# Shaping a minibinder against a bacterial protein phosphatase

The starting design is an 80-residue minibinder that lays a short strand, a loop and two helices against a protein phosphatase from Bacillaceae, possibly a single domain of it. All structures and binding effects here are computed, not measured.

Target: MLPPQEQEAIRSKFMELYEKAPLYLMLPKVNAVVAHAGIKEEMIGQHGKKVKTFVLYGDITGKTDAQGRPERRDWSKNYKGEKWIVYGHTPVLQPRFQQKTVNIDTGCVFGGKLTAFRLPEEETVSVPSQQPFLEEKFRTFPD

Starting binder: QNEPVFIPNMSMSPEAVLDYLKRAIDRFKKEGDEKKLKKAEEMYKLAKESYPVYSQIADSGKSFEEAAKILDRAEKALKQ

Modelled complex:
């Protein structure tokens, strides 16, 4: 357990990193946005705490699931924008396309793959992981 | 003039991506897995060529990952 003064220094350093970190990158040449955990269409071009929270953690509900992890909505199903949204953070077994969004975090550190997305071709490229496969680390979606 | 944009894994820094691919290439050579080797070499080349364009997002990706880890540690410490 850290002393109170060191805890406050860590909090201050985190707030500095949080305030200065670029939330997402716009790639106008391929009409795309790259965001850590995703971004909604109405958030593109905006800033603020709600946008930062969404981009860093995804569409969290504020509740926890049965495993004690933050519960998240599947925001990508409702995306109607014309820009590609390329994101990650929540590992999936295969690159997951919904509308013009793609989750390319295929859990390399958990034995999945290292995936990248190529525009304007709209293709994924993957290299299998050499790590032990930990299926419980991946999110799945109903068909 | 506009080259294809290659967007690598957002949860890993460019340095970590390139280092991982170097290690994967070495391993696939030793195992003699030609299909995996060619794919890893292709991805390494594309990632390396994209790094200058991706530099701001790479710093951001590294910063996001570091910030998330710091936040998790700080929140656990503060809840005690």
């Amino acid at each position: 357990m850290l002393p109170p003064q060191e805890q406050e220094a860590i909090r201050s350093k985190f707030m500095e990193l949080y305030e200065k970190a670029p939330l997402y990158l716009m790639l106008p040449k391929v009409n795309a946005v790259v965001a850590h955990a995703g971004i909604k269409e109405e958030m593109i071009g905006q800033h603020g705490k709600k946008v930062k929270t969404f981009v860093l953690y995804g569409d969290i509900t504020g509740k926890t699931d049965a495993q004690g992890r933050p519960e998240r909505r599947d925001w990508s199903k409702n995306y109607k924008g014309e820009k590609w949204i390329v994101y990650g953070h929540t590992p999936v077994l295969q690159p997951r396309f919904q509308q013009k969004t793609v989750n390319i975090d295929t859990g390399c550190v958990f034995g999945g793959k290292l995936t990248a997305f190529r525009l304007p071709e709209e293709e994924t490229v993957s290299v299998p992981s050499q790590q032990p496969f930990l299926e419980e680390k991946f999110r799945t979606f109903p068909d | 003039q506009n080259e294809p944009v290659f967007i690598p894994n957002m949860s890993m820094s460019p340095e970590a991506v390139l280092d991982y691919l170097k290690r994967a290439i070495d391993r696939f050579k030793k195992e003699g897995d030609e299909k995996k080797l060619k794919k890893a070499e292709e991805m390494y080349k594309l990632a390396k060529e994209s790094y200058p364009v991706y530099s701001q997002i790479a710093d951001s990706g590294k910063s996001f990952e570091e910030a998330a880890k710091i936040l998790d540690r700080a929140e656990k410490a503060l809840k005690q």

The binder's strand pairs with the target's backbone at Phe117 and Leu119. Its first helix lies by target Cys108, Leu114 and Gln130, while its long second helix stretches from target Val127 past Leu25 to Phe14.

Each mutant alters the binder and is compared with the working design, the best so far.

## Mutant 1

Problem: What does Leu71→Phe do in the second helix?

Solution: Computed binding stays about level. Leucine touches target Phe14 and Tyr57, whereas the ring keeps only Phe14, so extra bulk seems to buy nothing. Leucine stays.

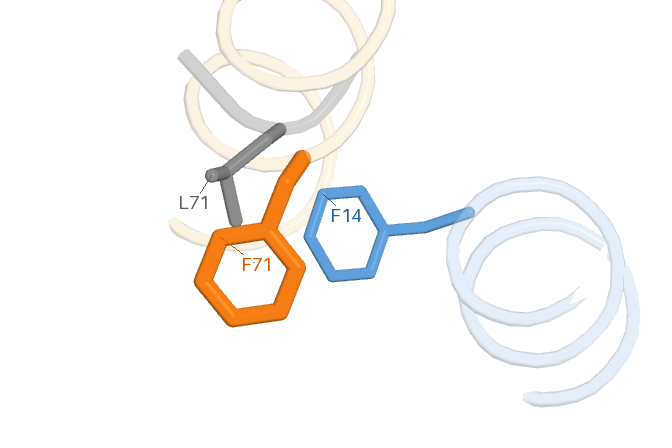
Leu71→Phe beside target Phe14, with the old side chain gray, the new one orange and target residues blue. Throughout, dashed lines are the polar contacts of just the one model drawn; the discussion ignores those that don't recur across predictions.

## Mutant 2

Problem: How does Ile7→Val + Pro8→Ala fare, in and just after the strand?

Solution: The modelled interface is about as good, and neither mutation is kept. Valine gives up isoleucine's packing on target Leu27, Val34 and Val86 and its backbone hydrogen bond to Phe117, touching Ile104 instead. Alanine loses proline's faint contacts. Why these losses cost so little is unclear.

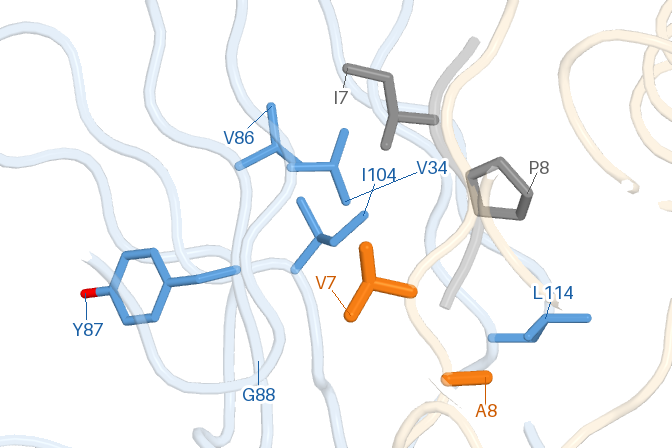
Ile7→Val + Pro8→Ala near target Val34, Val86 and Ile104.

## Mutant 3

Problem: What follows from Leu21→Arg + Glu31→Ala + Leu71→Ile, spanning both helices?

Solution: Computed binding goes down, and the mutant is dropped. It cannot be placed reliably on the target. Binder Leu21 normally rests on target Leu114 and Val127, a greasy surface likely to disfavor arginine's charge, though the other mutations may contribute.

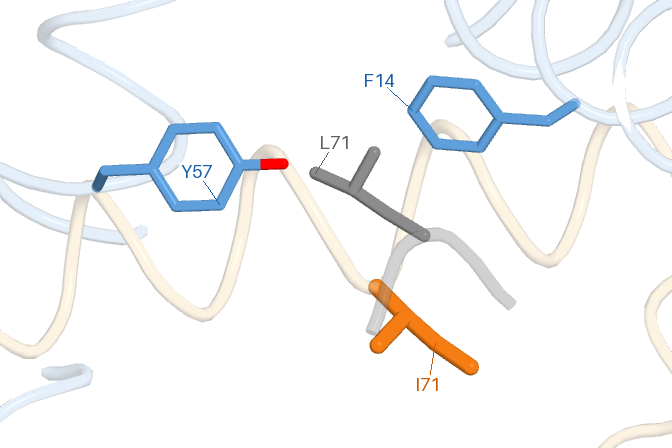
Leu71→Ile with target Phe14 and Tyr57.

## Mutant 4

Problem: Does Val5→Arg, in the strand, matter?

Solution: Predicted binding hardly changes, so valine remains. Arginine loses the packing on target Val30 and the backbone hydrogen bond to Leu119. Binder Glu3 gains contacts with target Leu27 and Lys29, which may compensate.

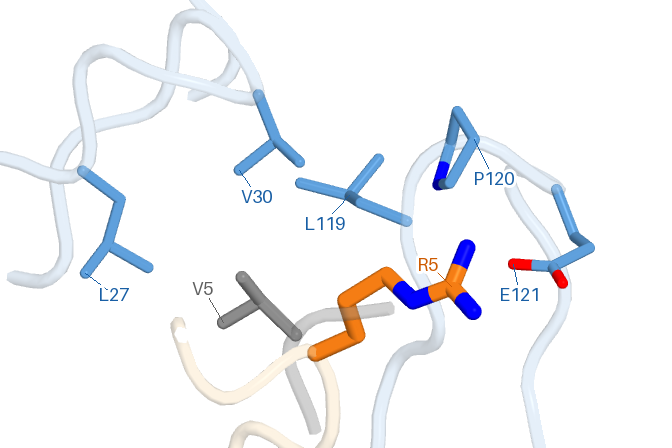
Val5→Arg near target Val30 and Leu119.

## Mutant 5

Problem: What happens with Ile7→Val + Arg27→Ser + Glu31→Phe?

Solution: This is a poorer predicted binder and is set aside. Its placement is uncertain. Serine is probably too short for arginine's hydrogen bond to target Gln130, and valine offers less hydrophobic surface. Since mutant 2 tolerates that valine, it may not be the main cause.

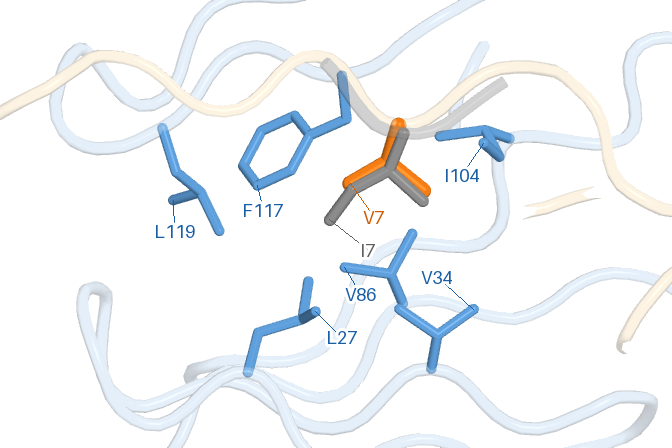
Ile7→Val among target Leu27, Val34 and Val86.

## Mutant 6

Problem: How does Tyr20→Gln + Leu46→Met + Leu78→Ala compare?

Solution: The modelled interface improves, making this the working design. Glutamine retains tyrosine's contact with target Cys108 and its hydrogen bond to the Gln130 backbone, but loses the bond to Ser129. Flexible methionine settles against target Arg118, which leucine only grazes, and binder Phe6 also reaches that arginine. Alanine gives up target Gln7 and Arg11. No single mutation can be credited.

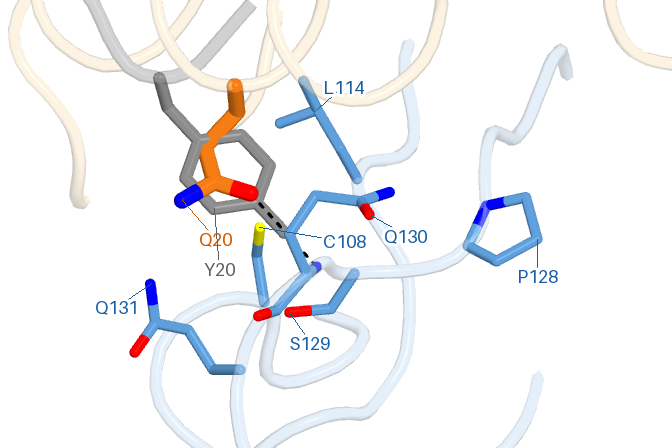
Tyr20→Gln beside target Cys108, Ser129 and Gln130.

## Mutant 7

Problem: What is the effect of Phe6→Leu + Ile7→Val + Lys39→Gln?

Solution: The trio is predicted to diminish binding and is discarded. Binder positions 6 and 39 keep their partners, but the shorter valine no longer reaches target Leu27. Binder Met43 also loses target Thr115, Ala116 and Val127, suggesting looser packing beyond the mutated sites.

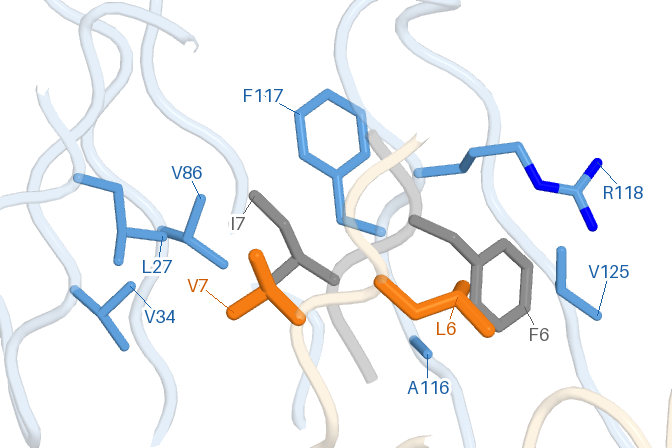
Phe6→Leu + Ile7→Val with target Leu27, Val34, Ala116 and Arg118.

## Mutant 8

Problem: Where does Gln20→Tyr + Ile57→Leu + Lys79→Leu lead?

Solution: The modelled interface deteriorates, so the working design stands. Tyrosine touches more target residues, including Leu114 and Ser129, yet lacks glutamine's hydrogen bond to the Gln130 backbone. That loss may matter, although the cause is not isolated. Binder position 57 still meets target Leu25, and position 79 has no steady partner either way.

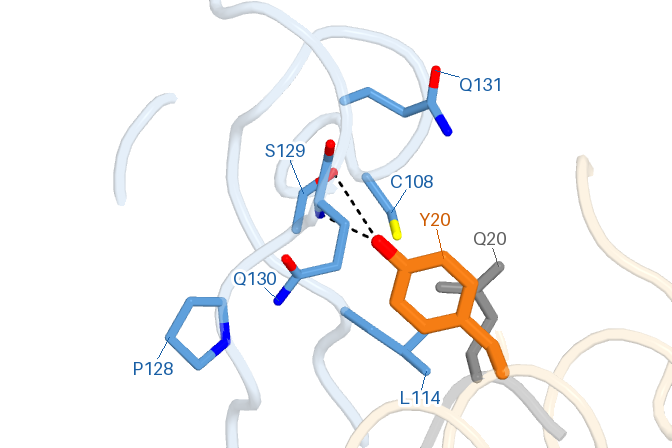
Gln20→Tyr near target Cys108, Leu114 and Gln130.

## Mutant 9

Problem: What do Leu71→Tyr + Gln80→Tyr do near the binder's end?

Solution: Computed binding is essentially unchanged, and neither is adopted. Binder Leu71 now lacks a steady partner, and its replacement finds target Tyr18. The terminal tyrosine loses glutamine's faint touch on target Met1. Again, a ring at position 71 brings no evident advantage.

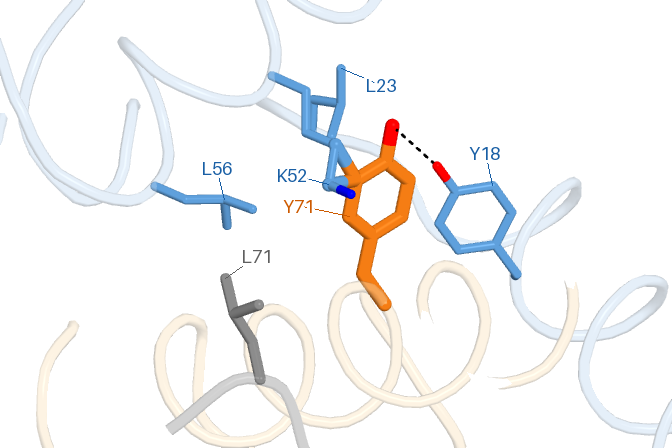
Leu71→Tyr near target Tyr18 and Leu23.

## Mutant 10

Problem: How does Phe6→Val + Val17→Asp + Arg23→Ser perform?

Solution: Computed binding goes down sharply, and the mutant is rejected. No dependable binding arrangement emerges. The mutations remove a ring lying on target Ala116 and Arg118, introduce a charge where valine meets target Leu114, and shorten a residue near target Gln130. Burying aspartate is plausibly costly, but the effects cannot be separated.

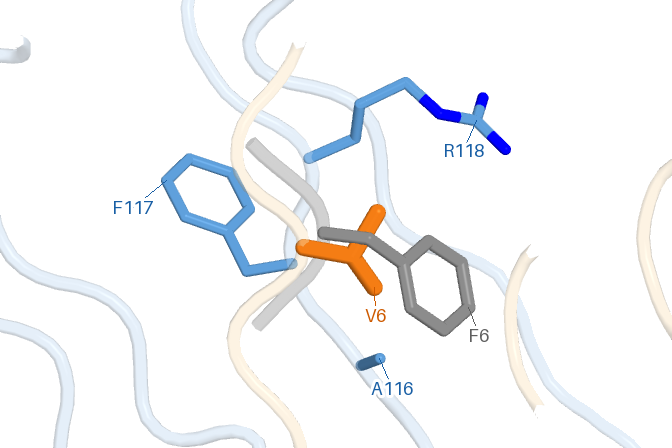
Phe6→Val beside target Ala116, Phe117 and Arg118.

## Mutant 11

Problem: What comes of Met10→Leu + Met43→Phe, in the loop and second helix?

Solution: The pair is predicted to boost binding and joins the working design. Leucine keeps target Val34 and adds Tyr87. Phenylalanine covers the same target residues as methionine: Leu114, Thr115, Ala116, Val125 and Val127. Its broad, rigid ring may fit these strands more snugly, though leucine could share the credit.

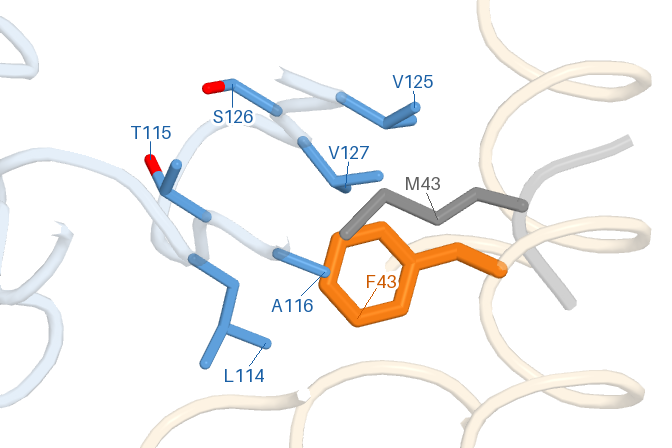
Met43→Phe against target Leu114, Ala116, Val125 and Val127.

## Mutant 12

Problem: What does Ile57→Ser do in the second helix?

Solution: It makes a poorer predicted binder, so isoleucine stays. Serine keeps target Leu25 but loses Tyr24, and binder Gln20 loses its hydrogen bond to target Gln130. This lone mutation suggests that a small polar group cannot replace isoleucine's hydrophobic packing.

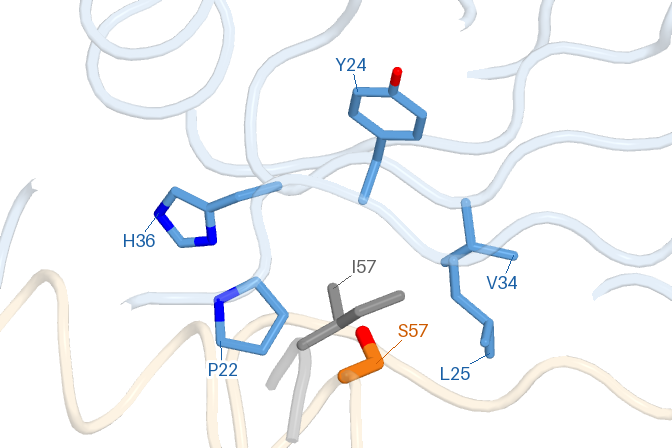
Ile57→Ser beside target Tyr24 and Leu25.

## Mutant 13

Problem: How does Ser60→Val + Ala74→Tyr fare along the same helix?

Solution: Computed binding goes up, and both are carried forward. Valine keeps target Ala21 while losing Pro22. Tyrosine reaches target Gln7, whereas alanine only brushes Leu2 and Ile10. A less polar side chain at one site and a longer reach at the other could each help.

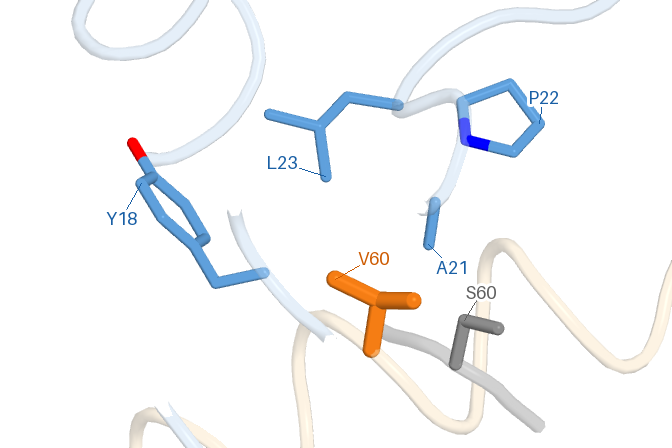
Ser60→Val near target Ala21 and Pro22.

## Mutant 14

Problem: Does Lys22→Gln, in the first helix, make a difference?

Solution: The modelled interface improves, and glutamine is kept. Neither side chain has a steady target partner, so direct contact does not explain this. Elsewhere, binder Ser11, Gln20 and Arg23 gain packing on target Asp105, Gln131 and Gln130 respectively, hinting at an indirect effect.

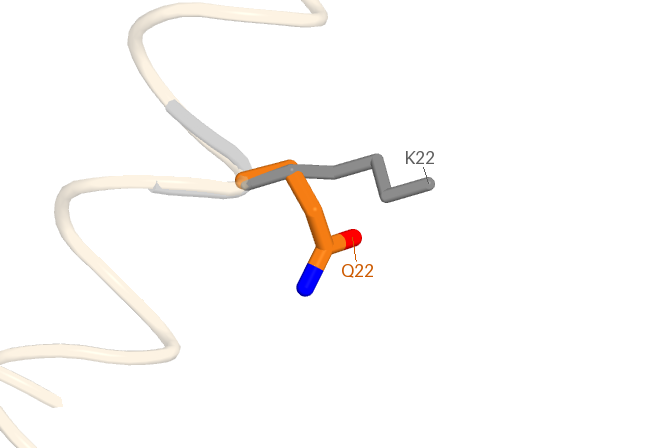
Lys22→Gln, with no target residue close enough to draw.

## Mutant 15

Problem: What results from Pro8→Ile + Ile57→Ser + Val60→Asp?

Solution: This is a far poorer predicted binder and is abandoned. In the current model, binder Ile57 lies on target Tyr24, Leu25 and Val34, and binder Val60 on target His36 and Leu56. Their replacements hold none of these, and the binder shifts. Position 8 remains marginal. Aspartate's charge may compound the cost already seen for serine.

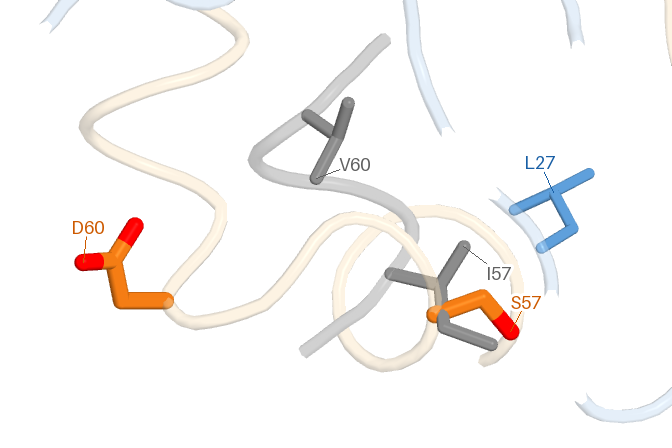
Ile57→Ser + Val60→Asp with target Leu27.

## Mutant 16

Problem: What happens with Gln20→Tyr + Phe43→Met?

Solution: The modelled interface deteriorates greatly, and both are discarded. Methionine loses target Ala116 and Ser126. Tyrosine hydrogen-bonds to the target backbone at Pro128 and Gln130 but loses Gln131. The binder moves, and its Ser11 leaves target His89 and Asp105. Since tyrosine can make the Gln130 bond, its bulk may be the issue, though methionine could equally be responsible.

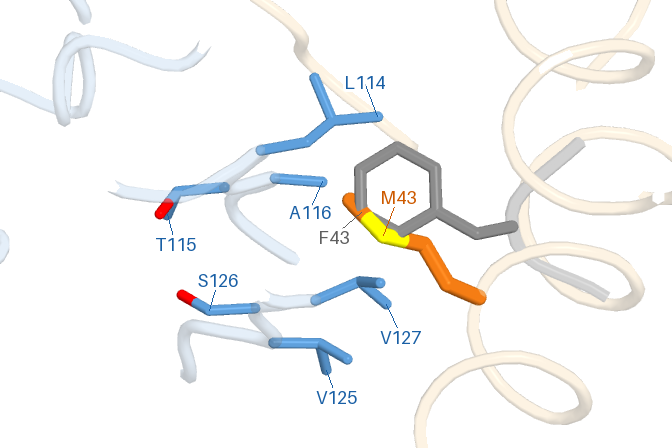
Phe43→Met against target Leu114, Ala116, Ser126 and Val127.

## What this target wants

The best design is mutant 14, a far better predicted binder than the start, with a confidently modelled interface. It carries Met10→Leu + Tyr20→Gln + Lys22→Gln + Met43→Phe + Leu46→Met + Ser60→Val + Ala74→Tyr + Leu78→Ala.

Final binder: QNEPVFIPNLSMSPEAVLDQLQRAIDRFKKEGDEKKLKKAEEFYKMAKESYPVYSQIADVGKSFEEAAKILDRYEKAAKQ

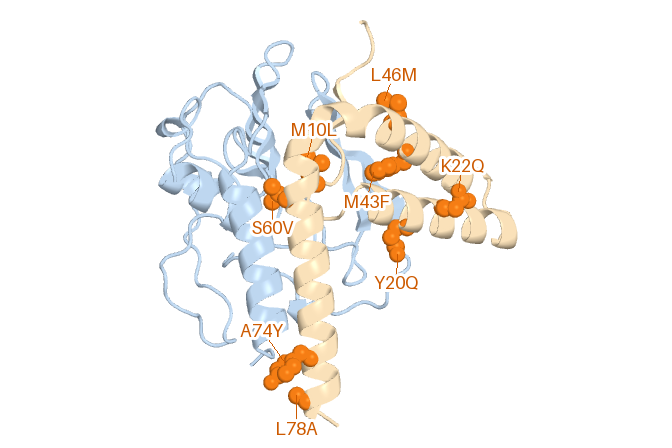
The final complex, with the target pale blue, the binder pale orange and side chains that differ from the start as orange spheres.

The predictions favor hydrophobic side chains on two target surfaces. Binder Phe43, Val17 and Leu21 cover the strands around target Leu114 and Val127, next to the paired binder strand bearing Phe6 and Ile7. Binder Ile57, Val60 and Phe64 cover the patch around target Leu25, His36 and Leu56, with Tyr74 extending to the target's amino terminus.

Polar groups complete the modelled fit. Binder Gln20 and Arg27 hydrogen-bond to target Gln130, and binder Ser11 to target His89 and Asp105. Binder Asp59 and Glu66 form salt bridges with target Lys20 and Lys13.

The predictions argue against serine at binder position 57 and favor glutamine over lysine at 22. More tentatively, because those mutations come in groups, they discourage charges at 17, 21 and 60, smaller side chains at 6, and a return to tyrosine at 20 or methionine at 43.